# A nanobody against ClpS, side chain by side chain

The starting design was a nanobody set against the helices and a neighbouring loop of ClpS, the ATP-dependent Clp protease adapter protein from Nitratidesulfovibrio vulgaris. Every structure and every effect on binding here came from computation, not experiment.

The target: MSNGPLAPGYDSDILVEDDVRLPRMYRVLLHNDDYTTMEFVVSILVEVFRKTAEQATAIMLAVHRDGVGECGVYTFEVAETKAAIVHARARREGYPLRCSTEEV

The starting nanobody: EVKLVESGGGLVQPGGSLRLSCAASGFTYDDYINGWYRQTPGKQRDLVADIFSSGTTYYGDSVKGRFTISRDNTKNTVYLQMNSLKPEDTAVYYCARIERDSRDLYEYWGQGTQVTVSS

Residues were numbered sequentially along each chain, not by an antibody scheme. The nanobody's D31 and I33 in CDR1, with I98 and R100 in CDR3, gathered around target M38. CDR2 covered target E39, V42 and V46, while CDR3 extended over target L61, H64 and R65. Framework L47 rested on target A53 and E54.

Each candidate was made from, and compared with, the best design so far, called the parent sequence.

## Polar contacts across the CDRs

The first candidate, D31E in CDR1, was predicted to improve binding. Both residues lay against target T37 and M38 and hydrogen-bonded to the M38 backbone. The longer glutamate may have reached that backbone more comfortably, and the nanobody's F52 now touched M38 too. D31E entered the parent sequence.

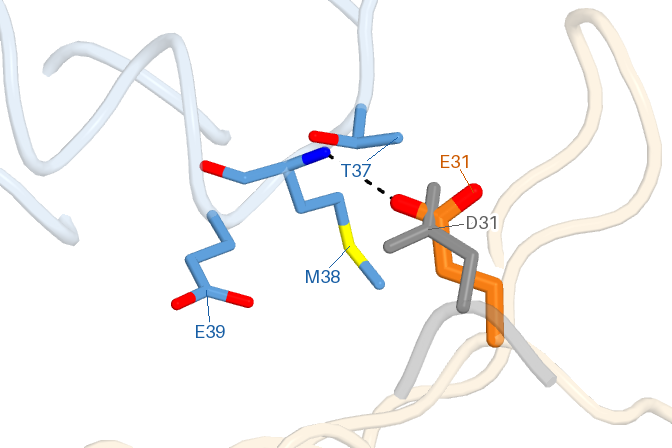
D31E beside target T37, M38 and E39, with the old side chain gray, the new one orange and target residues blue. Here and below, any dashes link polar atoms that lie close in one sampled model; only those that persist from model to model count as bonds in the text.

E107Y, in CDR3, probably ranked lower, and was not kept. Tyrosine gave up the salt bridge to target R65 and leaned on target L61, which lost its contact with the nanobody's L105. The ring seemed merely to take over a neighbour's job, at the price of a charge pair.

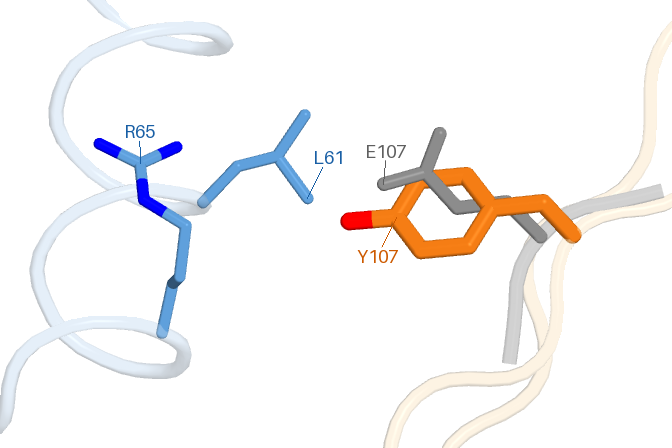
E107Y with target L61 and R65.

In CDR2, T56H was predicted to impair binding. Threonine had hydrogen-bonded to target E39, whereas histidine only grazed it, suggesting that the small hydroxyl suited this carboxylate better. The nanobody's F52 also let go of target M38, and its R100 and R103 lost polar links to target D34. Threonine stayed.

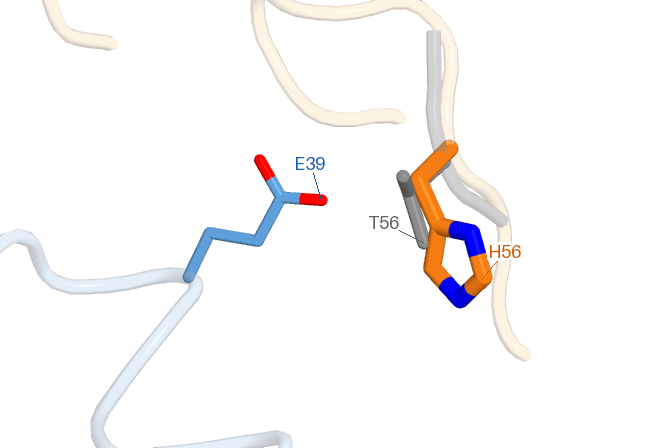
T56H next to target E39.

## CDR3, target H64 and the nearby loop

With L105S, the nanobody was far less likely to bind, by the model. Leucine had covered target L61 and H64. The serine candidate adopted a different pose, in which the new residue touched target R92 and hydrogen-bonded to its backbone. A small polar side chain presumably could not hold CDR3 on the original patch, and the candidate was dropped.

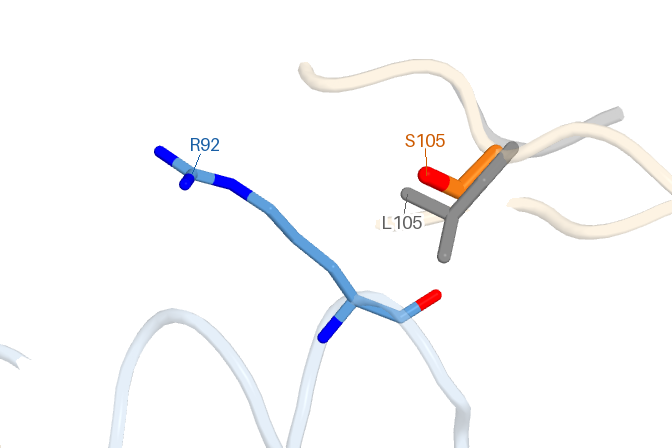
L105S near target R92, with the old binder laid onto the new pose.

S102Y left the ranking essentially unchanged. Serine had only brushed target D34, while tyrosine settled against both D34 and Y35, although the nanobody's F52 lost target M38. Covering more of this loop brought no net gain, so the parent sequence stood.

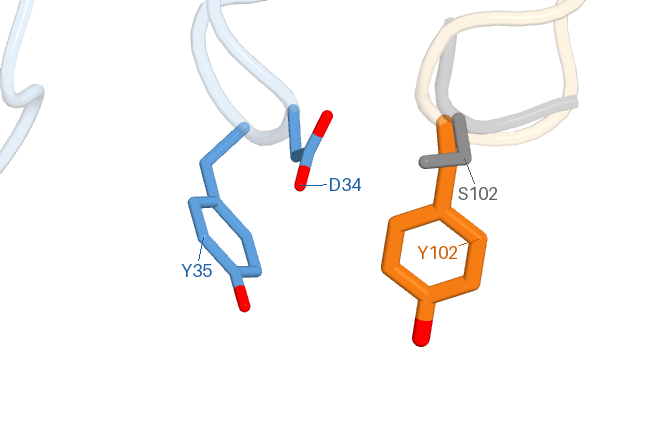
S102Y alongside target D34 and Y35.

R100K was predicted to be tolerated, without benefit. Arginine had hydrogen-bonded to the target backbone at D33, D34 and T36 and lain against M38 and H64. Lysine retained only T36 and M38. New backbone hydrogen bonds from the nanobody's R103 and L105 to target H64 may have compensated. Arginine remained.

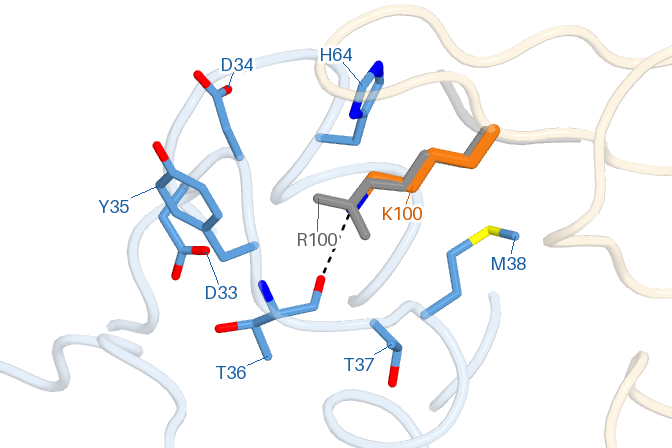
R100K among target D33, D34, T36, M38 and H64.

## CDR2 against the helices

The candidate carrying Y58F ranked lower and was set aside. Either ring sat on target V42, V46 and A53, and CDR3 even added contacts with target D33 and H64. The contacts did not explain why losing the hydroxyl mattered.

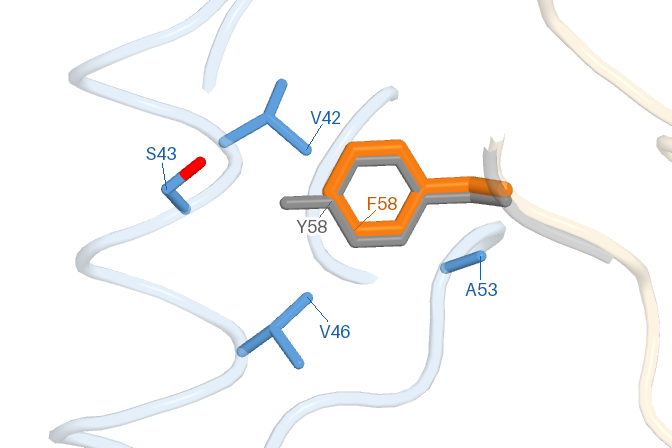
Y58F facing target V42, S43, V46 and A53.

## The CDR3 tip and its flanks

S102G was predicted to be advantageous. Like serine, glycine hardly met the target, just skimming D34 and H64, but the nanobody's L105 now reached target M38. Glycine allows backbone angles that serine and tyrosine disfavor, which may have let the loop settle. The parent sequence became D31E/S102G.

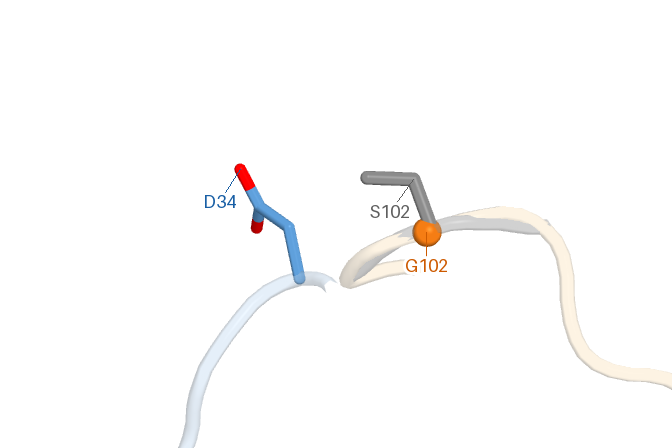
S102G close to target D34.

Next came L105I, which ranked about level with this parent sequence. Isoleucine held target M38 and H64 but released L61. Perhaps in compensation, the nanobody's E107 met target L61 and paired with R65, while its R103 gained a backbone hydrogen bond with target N32. The mutation was not adopted.

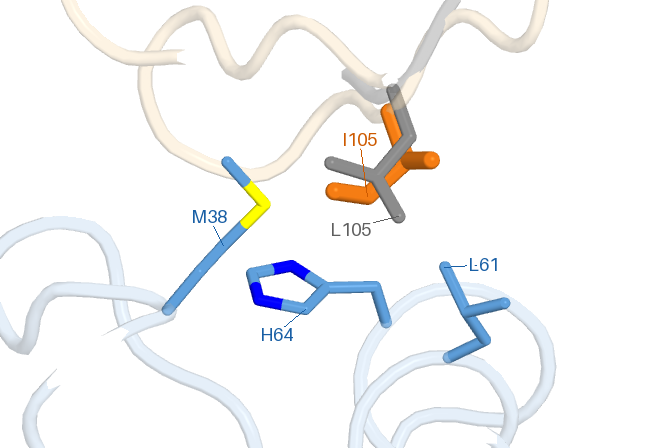
L105I with target M38, L61 and H64.

R100K, now alongside the glycine, again made no appreciable difference to predicted binding. Lysine stayed on target M38 and H64 but lacked the hydrogen bond to the D34 backbone. The nanobody's E107 gained a salt bridge to target R65, while its F52, Y58 and R103 each shed some packing. The parent sequence kept arginine.

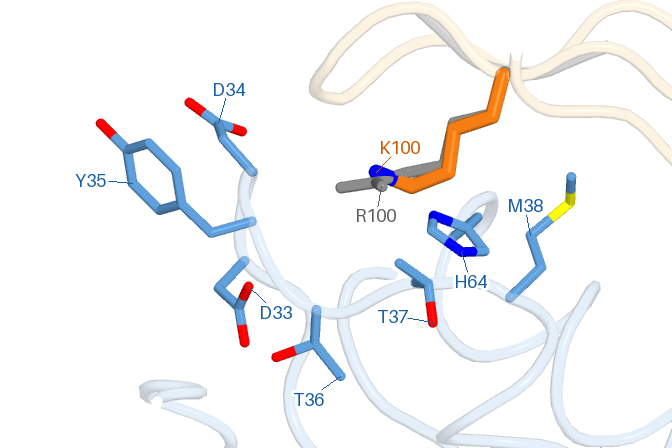
R100K beside target D34, M38 and H64.

## Hydrophobic surfaces around target M38 and V42

I33L, in CDR1, made the nanobody more likely to bind, by the model. Isoleucine had pressed against target M38, whereas leucine made only glancing contact with M38 and M60, and the nanobody's Y58 lost target A53. These contacts did not account for the gain, though moving the side chain's branch away from the backbone might have eased crowding. I33L was carried forward.

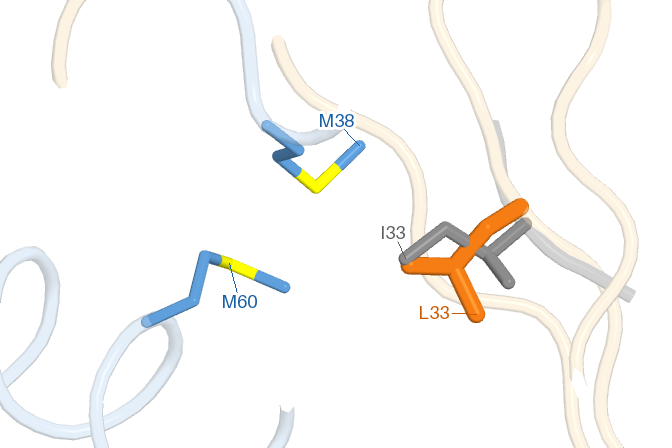
I33L near target M38 and M60.

On this parent sequence, Y58F was predicted to be damaging, as before. The ring still lay on target V42 and V46. Elsewhere, the nanobody's T56 gained packing against target E39, and its L105 lost target M38. The cause remained unclear, but the preference for tyrosine had now appeared in two backgrounds, and it was retained.

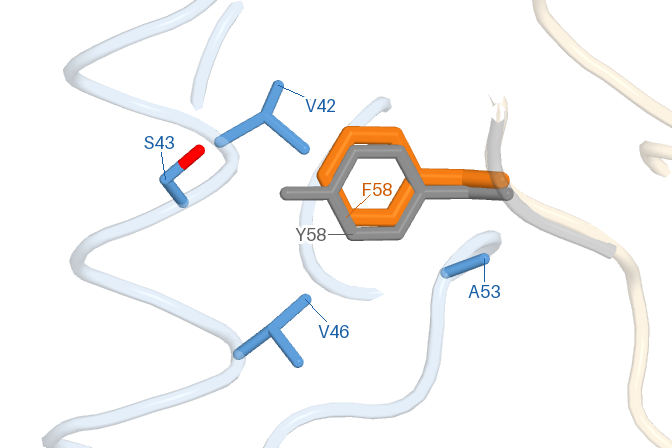
Y58F with target V42, S43, V46 and A53.

## The patch at target L61 and H64

L105Y ranked neither clearly higher nor lower, and was not taken up. Leucine had spanned target M38, L61 and H64, while tyrosine lay along H64 and R65 and hydrogen-bonded to the latter. The nanobody's Y58 regained target A53, and its R100 bonded to the target D33 backbone. The new contacts apparently offset the lost hydrophobic ones.

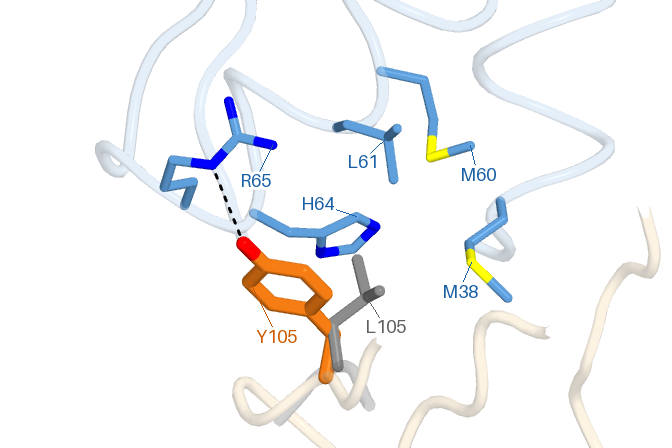
L105Y among target M38, L61, H64 and R65.

L105I, with I33L present, was predicted to be tolerated but no better. This time isoleucine matched leucine's contacts with target M38, L61 and H64, and the nanobody's R100 added a hydrogen bond to the target D33 backbone. Bulk seemed to matter more here than exact shape. Leucine stayed.

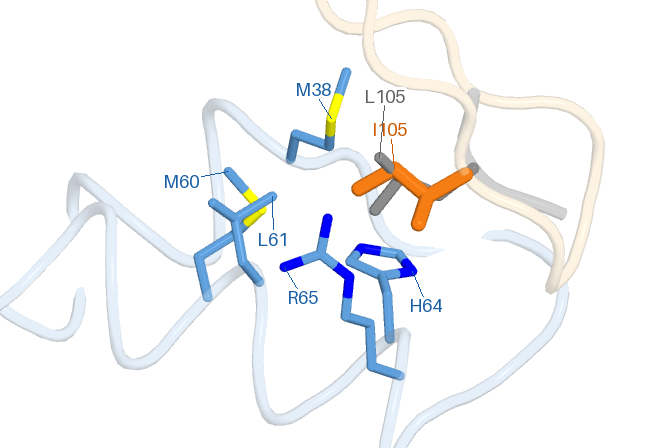
L105I beside target M38, L61, H64 and R65.

## What ClpS asked of a binder

The best design overall was D31E/I33L/S102G, which ranked far higher than the start and had a confidently predicted interface.

Its sequence: EVKLVESGGGLVQPGGSLRLSCAASGFTYDEYLNGWYRQTPGKQRDLVADIFSSGTTYYGDSVKGRFTISRDNTKNTVYLQMNSLKPEDTAVYYCARIERDGRDLYEYWGQGTQVTVSS

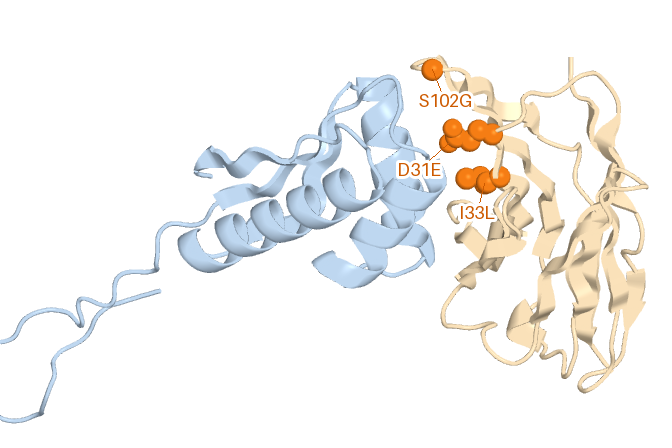
The whole final complex, with ClpS pale blue, the nanobody pale orange and the changes D31E/I33L/S102G as orange spheres.

The predictions favored a binder that surrounded target M38 with nonpolar contacts and hydrogen-bonded to the nearby backbone. In CDR1, that meant glutamate at 31 and leucine at 33. In CDR2, F52 and Y58 covered target V42, while the hydroxyls of S54 and T56 met target E39, although positions 52 and 54 were never varied.

In CDR3, the model favored glycine at 102, accepted either long, positive side chain at 100, and tolerated leucine, isoleucine or tyrosine at 105, against target H64. It argued against histidine at binder position 56, phenylalanine at 58, probably tyrosine at 107, and above all shrinking 105 to serine.